Engineer: The target is the YjbR protein from Chitinophaga: MNLDAYTYLQQVRAIALALPGVTEAPCHGTPGFWVHKKLLGRIKEDGETLAIRTQEREKWMEAAPDIFFITDHYQNYPMMLIHLAKVDQKDLAGLFLAAWKERAPKKLQQAYEEPAKKQKKS

The starting binder is an antibody Fv: VH: DVQLVESGGGLVQPGGSRKLSCSASGFSISSSLLHWVRQAPEKGLEWVAYISPASVYIYYADTVKGRFTISRDDPKNTLFLQMTSLRSEDTAMYYCVRFYVSSSEEVEIFWGQGTTLTVSS VL: DIVMTQATSSVPVTPGESVSISCRSSKSLLDFEGNNYLYWFLQRPGQSPQLLIYRASNRASGVPDRFSGSGSGTAFTLTISRLEAEDVGVYYCMQSYDAQWTFGAGTKLELK

Here is the predicted structure of the unmutated complex.
């Protein structure tokens, strides 16, 4: 069975939109996920590939090159491509969290960490 | 062979309605970004409407908002443009356009032959 | 709205010459991924538009290597080397930086 682009979109939405201040808006006609006007990632035109901002792509590509890759175009940009049909949802969540920590305003990040500190361990 | 074939044009009076169809063959439209683009006689190209895969995003040119509705029927491999409240300015050749990008970043933009809509008394 | 400007509406040409067509955008078409969302089409007389160049500088499949695109940001050029008679028609630039496409007004190449 071929890809269900809507299912992949819903999986990405569930992860990305759970992060504080993240919104969905089109990026060149396909779903983009933004924090304070900075792109974290976008679903590519095939509906199956996610482009995500990362500073650690060599680690991911070495560990699972059948999932994490680049094209020549991205050689000099801090981006990585992900096959959404194959990626572990925990890994995807970690990648979005790392992108968010890089791109989100400092005050927004403090609010994320402070609710965890203030949370009662009842 | 990849084909896009538009139909449904013809002569319509001002204020009338018309539904254009675009039948695709040789590929599935389900992963395609689909557009309508029109060209008035002896004029340039004017983008009309866009619909994304799964109909998640739909956009219209300001000149057609509220009057035109784009839709897709992926099981039937068909794109539609429902037009109402037609005006003489809507007279044009209407093209169905497929925008596709492969995983290797190759772009394909394929245009149908077009169907002519004439809005005249 | 991103406005696409092709300042020249018509260029008389002779087969064998090299011709350049300019396009400017009111906003940078270069994104964070390093793509310039600029496309060139040729519409030959009586035909539908045909994609020549995508993402500013990439030839579409089947397009002869005498066609090349260059530029970045807000200024782009299509160059046709060793022009052939079949290259006459109207050349349009288009942006897809926004979901809503916009086209330049076109530049017509005509045989002298």
């Amino acid at each position: 069975m071929n890809l269900d682009a809507y299912t992949y979109l819903q999986q990405v939405r569930a992860i990305a939109l759970a992060l504080p201040g993240v919104t969905e808006a089109p990026c060149h006609g396909t779903p983009g996920f933004w924090v304070h006007k900075k792109l974290l990632g976008r679903i590519k035109e095939d509906g199956e590939t996610l482009a995500i901002r990362t500073q650690e792509r060599e680690k991911w590509m070495e560990a699972a090159p059948d999932i994490f890759f680049i094209t020549d175009h991205y050689q000099n940009y801090p981006m990585m491509l992900i096959h959404l049909a194959k990626v572990d949802q925990k890994d995807l969540a970690g990648l979005f969290l790392a992108a968010w920590k890089e791109r989100a305003p400092k005050k927004l990040q403090q609010a994320y960490e402070e609710p965890a500190k203030k949370q009662k361990k009842s | 062979d990849v084909q896009l074939v538009e139909s449904g044009g013809g002569l319509v009076q001002p204020g009338g309605s018309r539904k254009l169809s675009c039948s695709a063959s040789g590929f599935s439209i389900s992963s395609s970004l689909l557009h309508w683009v029109r060209q008035a006689p002896e004029k340039g190209l004017e983008w009309v409407a866009y619909i994304s895969p799964a109909s998640v995003y739909i956009y219209y040119a300001d000149t057609v908002k509220g009057r035109f509705t784009i839709s897709r029927d992926d099981p039937k491999n068909t794109l539609f443009l429902q037009m109402t409240s037609l005006r003489s300015e809507d007279t044009a050749m209407y093209y169905c356009v497929r925008f596709y990008v492969s995983s290797s970043e190759e772009v394909e933009i394929f245009w149908g032959q077009g169907t002519t809509l004439t809005v005249s008394s | 709205d991103i406005v696409m400007t092709q300042a020249t509406s018509s260029v008389p040409v002779t087969p064998g010459e090299s011709v350049s067509i300019s396009c400017r955008s009111s906003k940078s078409l270069l994104d964070f991924e390093g793509n310039n969302y600029l496309y060139w089409f040729l519409q030959r007389p009586g035909q539908s538009p045909q994609l020549l160049i995508y993402r500013a500088s990439n030839r579409a499949s089947g397009v002869p290597d005498r066609f090349s695109g260059s530029g970045s940001g807000t200024a782009f050029t299509l160059t046709i080397s060793r022009l052939e008679a079949e290259d006459v028609g109207v050349y349009y630039c288009m942006q897809s930086y926004d979901a809503q496409w916009t086209f330049g007004a076109g530049t017509k190449l005509e045989l002298k």

Where does it sit?

Analyst: Its heavy chain, H:, reaches helical Tyr6 and Leu9, the Glu24 to Pro31 stretch, and loop residues Lys44 and Glu45. Its light chain, L:, meets His28, Arg42, Glu45 and the region around His73. Unprefixed residues are the target's, and numbering is sequential along each chain. All structures and binding effects here are computed, not observed. Each trial is compared with the parent sequence, the best so far.

Engineer: H:Leu33, in CDR-H1, packs against Glu45. How would H:Leu33Met change engagement?

Analyst: It weakens predicted engagement. Methionine keeps Glu45 and adds Gly29, so the contacts don't explain the decline. Its greater flexibility may be a cost.

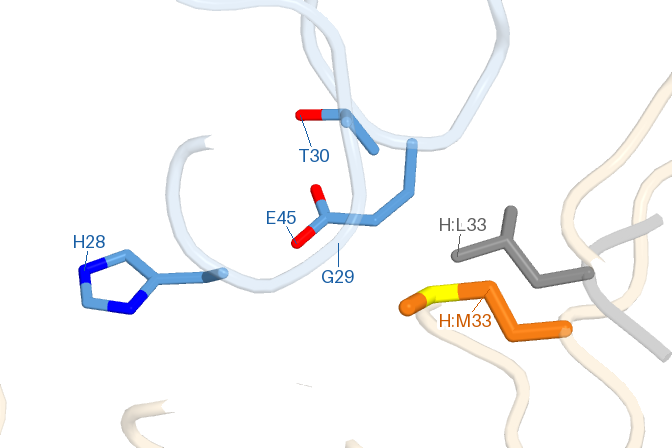
H:Leu33Met near Gly29 and Glu45, with the old side chain gray, the new one orange and target residues blue. Only one of the repeated predictions is pictured each time, with dashes for its possible hydrogen bonds; the description keeps to bonds found in a majority of the models.

Engineer: H:Tyr57 hydrogen-bonds to Glu24, L:Glu33 forms a salt bridge with Arg42, and L:Tyr37 and L:Tyr97 lie against His28. Is combining H:Tyr57Trp, L:Glu33His, L:Tyr37Gly and L:Tyr97Ile a gain, a loss or neutral?

Analyst: A predicted loss. The pose shifts, the Glu24 and Arg42 bonds disappear, and glycine only grazes His28. Any of these could contribute.

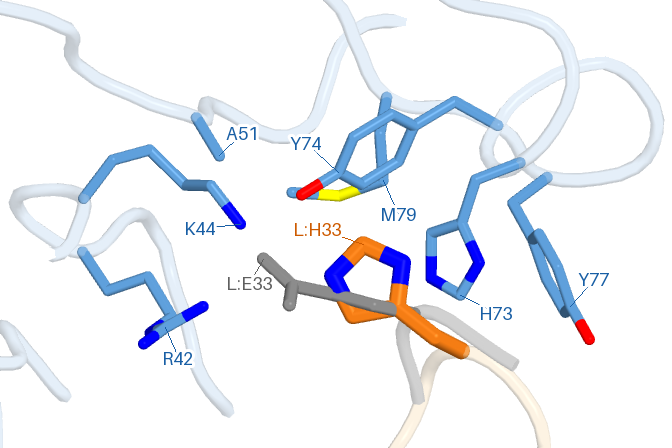
L:Glu33His near Arg42, Tyr74, Tyr77 and Met79.

Engineer: H:Ala54 touches Tyr6, and H:Tyr59 touches Pro26. If we introduce H:Ala54Gly and H:Tyr59Asn with L:Glu33Met and L:Tyr97Ile, should we expect improvement?

Analyst: Yes, improvement is expected, and this becomes the parent sequence. L:Met33 gives up the salt bridge but packs among Tyr74, Tyr77 and Met79, plausibly suiting its nonpolar side chain. L:Ile97 keeps the backbone bond to His28. H:Gly54 and H:Asn59 make little or no contact, while H:Ser31 and H:Pro53 gain Asp46. No single change can take the credit.

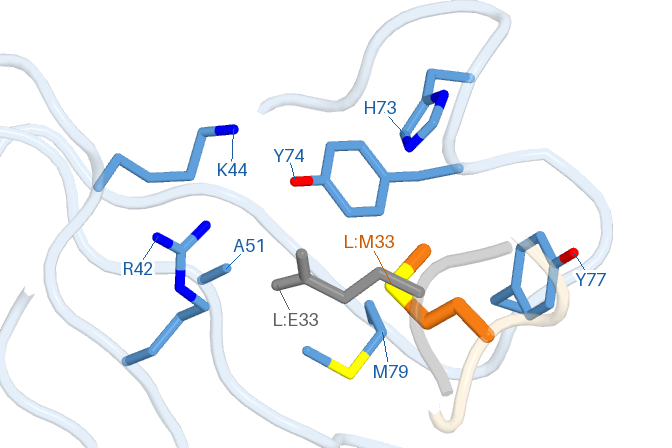
L:Glu33Met near Arg42, Tyr74, Tyr77 and Met79.

Engineer: H:Val56 packs against Tyr6, Leu9 and Pro31, beside H:Tyr57. L:Phe32 contacts Leu39 and Met79, and L:Gly34 grazes Tyr77. Do H:Val56Leu, H:Tyr57Arg, L:Phe32His and L:Gly34Pro together improve binding?

Analyst: No, a large predicted regression, with no reliable placement on the target. Lost aromatic packing or a proline-constrained CDR-L1 might contribute, but the causes can't be separated.

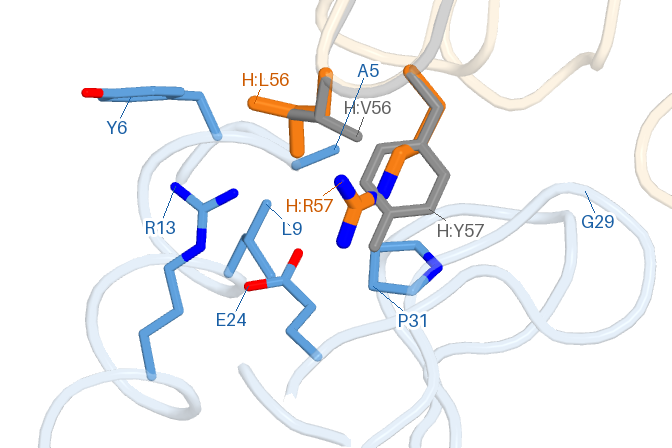
H:Tyr57Arg and H:Val56Leu, laid onto the parent's pose near Tyr6, Leu9, Glu24 and Pro31.

Engineer: H:Ser30 only brushes Asp46. How would H:Ser30Arg affect engagement?

Analyst: Predicted engagement is about unchanged, so serine stays. Arginine hydrogen-bonds to Asn2 and forms salt bridges with Asp4 and Glu48. Shedding water and immobilizing a long side chain may cancel their benefit.

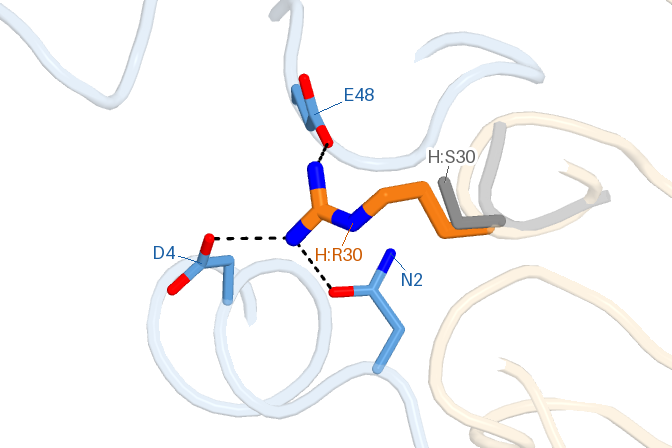
H:Ser30Arg near Asn2, Asp4 and Glu48.

Engineer: H:Glu105, in CDR-H3, pairs with Lys44, packs against His73 and Tyr74, and hydrogen-bonds to Tyr74. Would you label H:Glu105Asp a gain, a loss or neutral?

Analyst: A predicted gain, and it joins the parent sequence. Aspartate keeps the Lys44 salt bridge and His73 contact, but hydrogen-bonds to Thr71 instead of Tyr74. Nearby, CDR-L1 trades hydrogen bonds for packing, with L:Phe32 reaching Cys27 and Tyr77. The shorter side chain probably holds the same charge in a better-fitting position.

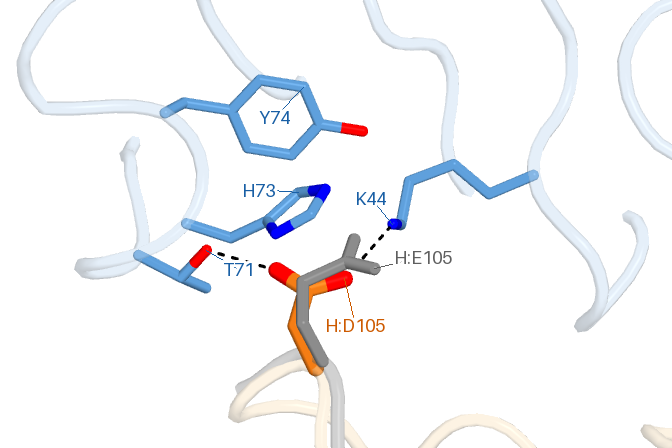
H:Glu105Asp near Lys44, Thr71, His73 and Tyr74.

Engineer: Its neighbor H:Ser104 grazes Thr71. Should we expect improvement from H:Ser104Asn?

Analyst: No, expect no meaningful change, so serine stays. Asparagine also just skims Thr71, suggesting that this position contributes little directly.

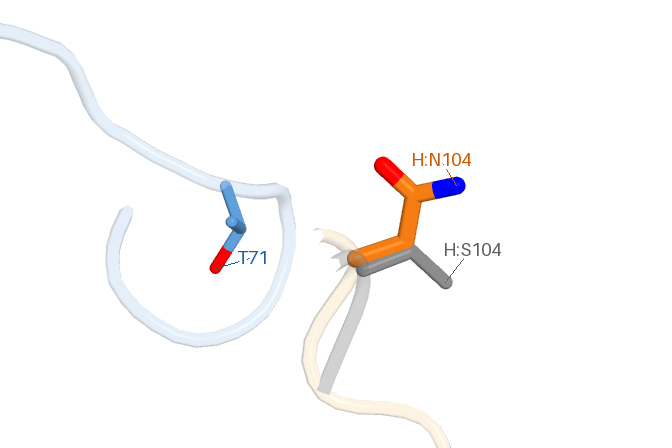
H:Ser104Asn near Thr71.

Engineer: In CDR-H2, H:Tyr50 hydrogen-bonds to the Gly29 backbone, H:Ser52 skims Gly29 and Thr30, H:Gly54 skims Ala5 and Tyr6, and H:Val56 meets Tyr6, Leu9 and Pro31. Is the variant with H:Tyr50Met, H:Ser52Gly, H:Gly54Ile and H:Val56Tyr an improvement?

Analyst: No, it is predicted to be far worse. Methionine lacks the hydroxyl that bonds to Gly29. Isoleucine packs against Ala5 and Tyr6, but H:Tyr56 loses Tyr6, and H:Pro53 leaves Asp46 and Gly47. Added bulk may displace the loop, though no change is isolated.

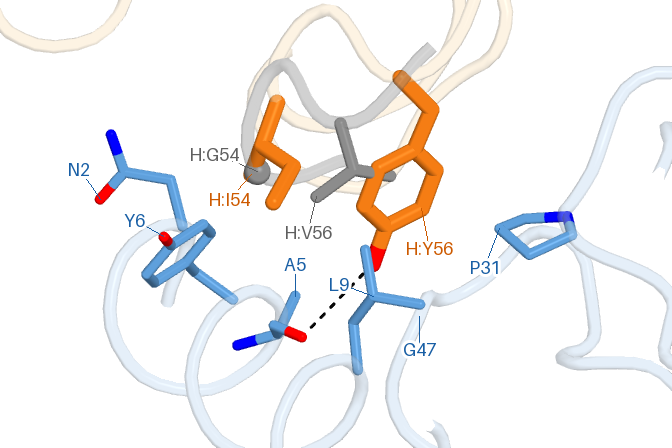
H:Val56Tyr and H:Gly54Ile near Ala5, Tyr6, Leu9 and Pro31.

Engineer: H:Pro53 rests on Asp46 and Gly47. What would H:Pro53His do to engagement?

Analyst: It greatly weakens predicted engagement. Histidine keeps Gly47 but swaps Asp46 for Ala5, and H:Val56 loses Pro31. Proline's compact, rigid ring probably shapes CDR-H2 to fit this surface.

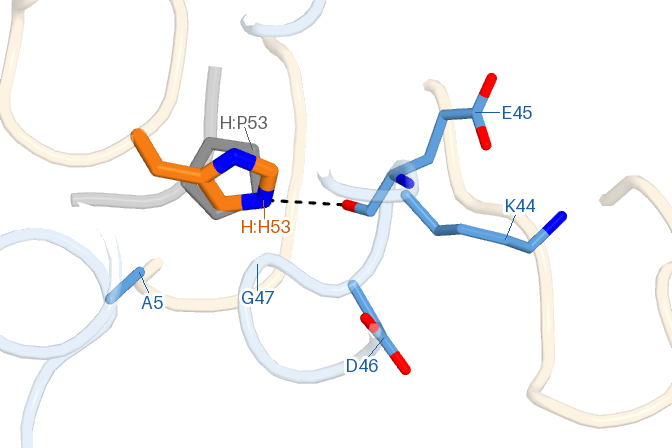
H:Pro53His near Ala5, Asp46 and Gly47.

Engineer: L:Met33 now packs against His73, Tyr74 and Tyr77. Is the reversion L:Met33Glu a gain, a loss or neutral?

Analyst: A predicted loss. Glutamate hydrogen-bonds to Tyr74 and has a backbone bond with Tyr77, but doesn't recover the Arg42 salt bridge. An unpaired charge probably suits these rings less well. This isolates methionine's advantage over glutamate in the present background.

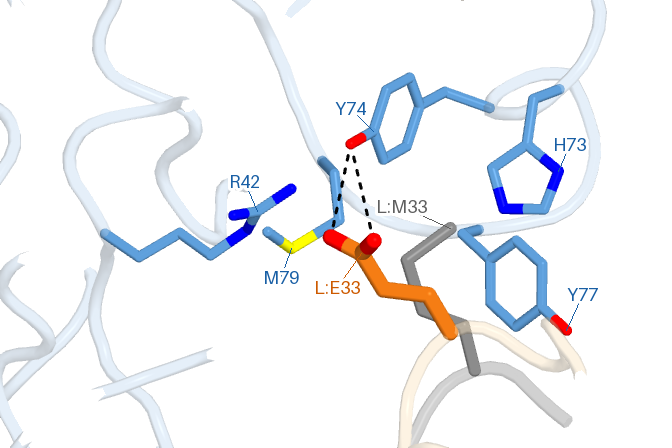
L:Met33Glu near Arg42, His73, Tyr74 and Tyr77.

Engineer: H:Tyr57 bonds to Glu24 and packs against Pro26, Thr30 and Pro31. If we introduce H:Tyr57Phe, should the binder improve?

Analyst: No, expect a large decline. The ring keeps that packing, but the Glu24 bond is gone, and H:Val56 loses Tyr6 and Pro31. Since only a hydroxyl is removed, its bond likely anchors this part of the loop.

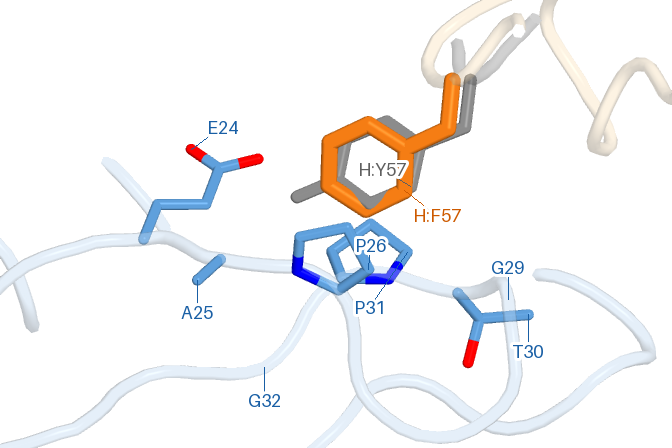
H:Tyr57Phe near Glu24, Pro26, Thr30 and Pro31.

Engineer: H:Leu33 meets Glu45, H:Gly54 skims the Tyr6 helix, L:Asp31 hydrogen-bonds to His28, and L:Phe32 lies among Cys27, Leu39, Tyr77 and Met79. Do H:Leu33Ser, H:Gly54Glu, L:Asp31Asn and L:Phe32Trp together improve binding?

Analyst: No, they give a large predicted regression and no trustworthy pose. Tryptophan might crowd phenylalanine's site, or asparagine might pair less well with His28, but both are conjecture.

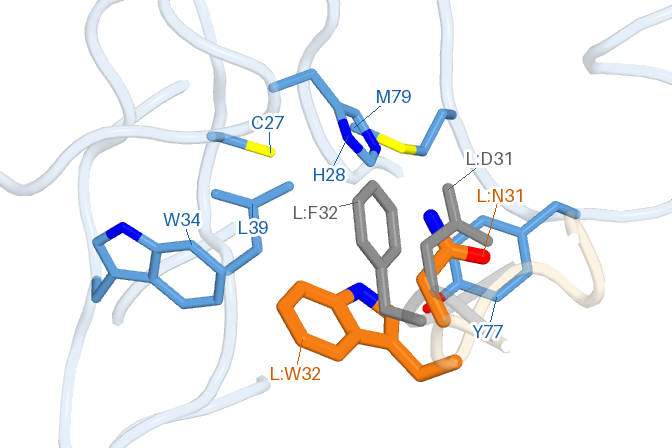
L:Phe32Trp and L:Asp31Asn, laid onto the parent's pose near Cys27, His28, Leu39 and Met79.

Engineer: H:Tyr57's partner Glu24 is acidic. How would H:Tyr57Lys alter engagement?

Analyst: It sharply weakens predicted engagement, leaving the placement uncertain. Lysine offers an opposite charge, but no flat ring for the prolines. Taken with phenylalanine, this suggests that both ring and hydroxyl matter.

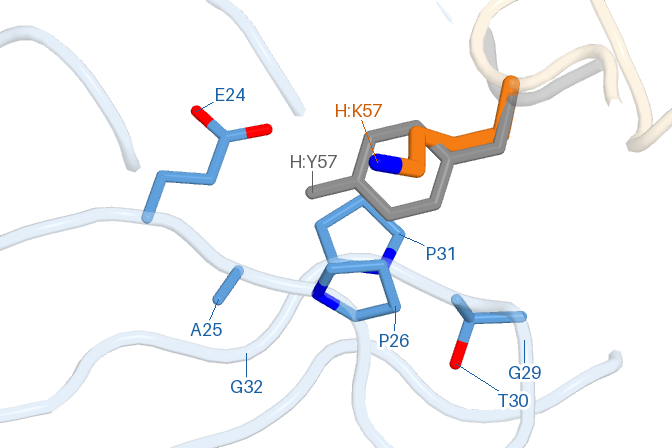
H:Tyr57Lys, laid onto the parent's pose near Glu24, Pro26 and Pro31.

Engineer: Besides H:Tyr57 at Glu24, consider H:Ser104 near Thr71, and L:Met33 and L:Arg55, both against His73. How would you label H:Tyr57Trp, H:Ser104Ala, L:Met33Phe and L:Arg55His together?

Analyst: A large predicted loss, without a dependable pose. Replacing H:Tyr57 is a plausible cause given the single changes there, but the others may contribute.

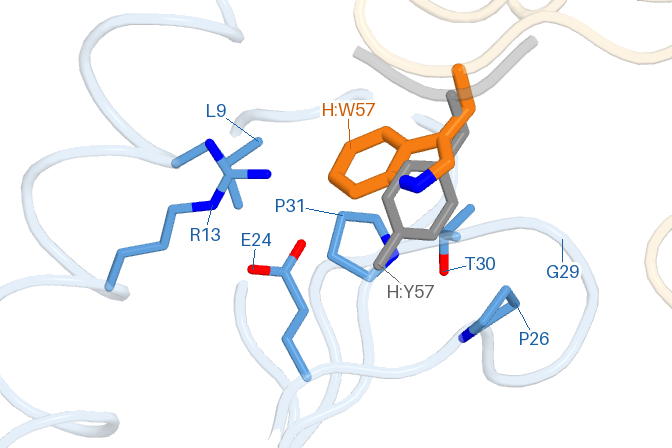
H:Tyr57Trp near Glu24, Pro26, Thr30 and Pro31.

Engineer: H:Leu33 contacts Glu45, H:Ser52 brushes Gly29 and Thr30, H:Pro53 meets Asp46 and Gly47, and L:Ile97 has a backbone bond to His28. Should we expect improvement from H:Leu33Tyr, H:Ser52Phe, H:Pro53Leu and L:Ile97Tyr?

Analyst: No, expect a steep decline. Each larger side chain finds new packing, but H:Leu53 trades Asp46 and Gly47 for Ala5, Leu9 and Pro31. Meanwhile H:Val56 loses Pro31 and H:Tyr57 loses Thr30. As with histidine, replacing the proline may unseat CDR-H2, though here it isn't isolated.

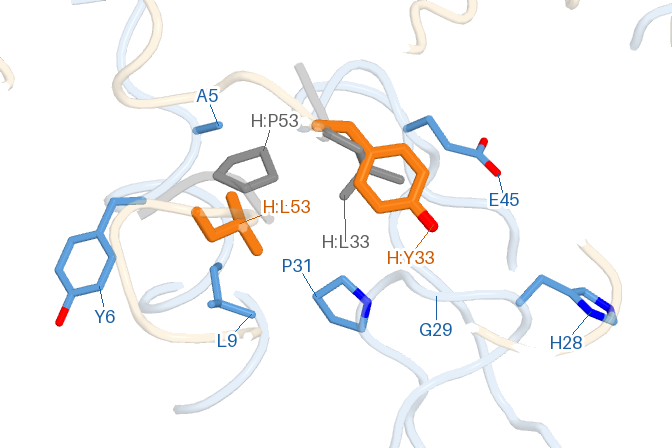
H:Pro53Leu and H:Leu33Tyr near Ala5, Leu9, Pro31 and Glu45, with the parent laid onto the variant's pose.

Engineer: Which design is best overall?

Analyst: The one carrying H:Ala54Gly, H:Tyr59Asn, H:Glu105Asp, L:Glu33Met and L:Tyr97Ile. It is predicted to bind far better than the start, with a confidently modelled interface.

Its sequence is: VH: DVQLVESGGGLVQPGGSRKLSCSASGFSISSSLLHWVRQAPEKGLEWVAYISPGSVYINYADTVKGRFTISRDDPKNTLFLQMTSLRSEDTAMYYCVRFYVSSSDEVEIFWGQGTTLTVSS VL: DIVMTQATSSVPVTPGESVSISCRSSKSLLDFMGNNYLYWFLQRPGQSPQLLIYRASNRASGVPDRFSGSGSGTAFTLTISRLEAEDVGVYYCMQSIDAQWTFGAGTKLELK

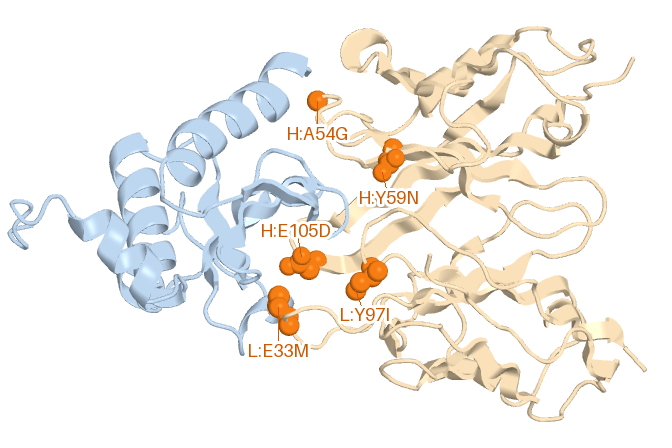
The final complex, with the target pale blue, the binder pale orange and side chains that differ from the start as orange spheres.

Engineer: What does this target want from a binder?

Analyst: The predictions favor tyrosine at H:57, with its hydroxyl on Glu24 and its ring against Pro26 and Pro31, and compact proline at H:53 beside Asp46 and Gly47. They favor a short acid at H:105 between Lys44 and Thr71, uncharged methionine at L:33 among His73, Tyr74 and Tyr77, and leucine over methionine at H:33.

The modelled interface also rests on H:Tyr50 bonding to Gly29, H:Val56 and L:Phe32 covering nonpolar patches, and L:Asp31, L:Tyr37 and the L:Ile97 backbone holding His28, although these are changed only in combinations. The predictions argue against replacing H:Tyr57 or H:Pro53, crowding CDR-H2, leaving an unpaired acid at L:33, or assuming that extra contacts mean a better fit.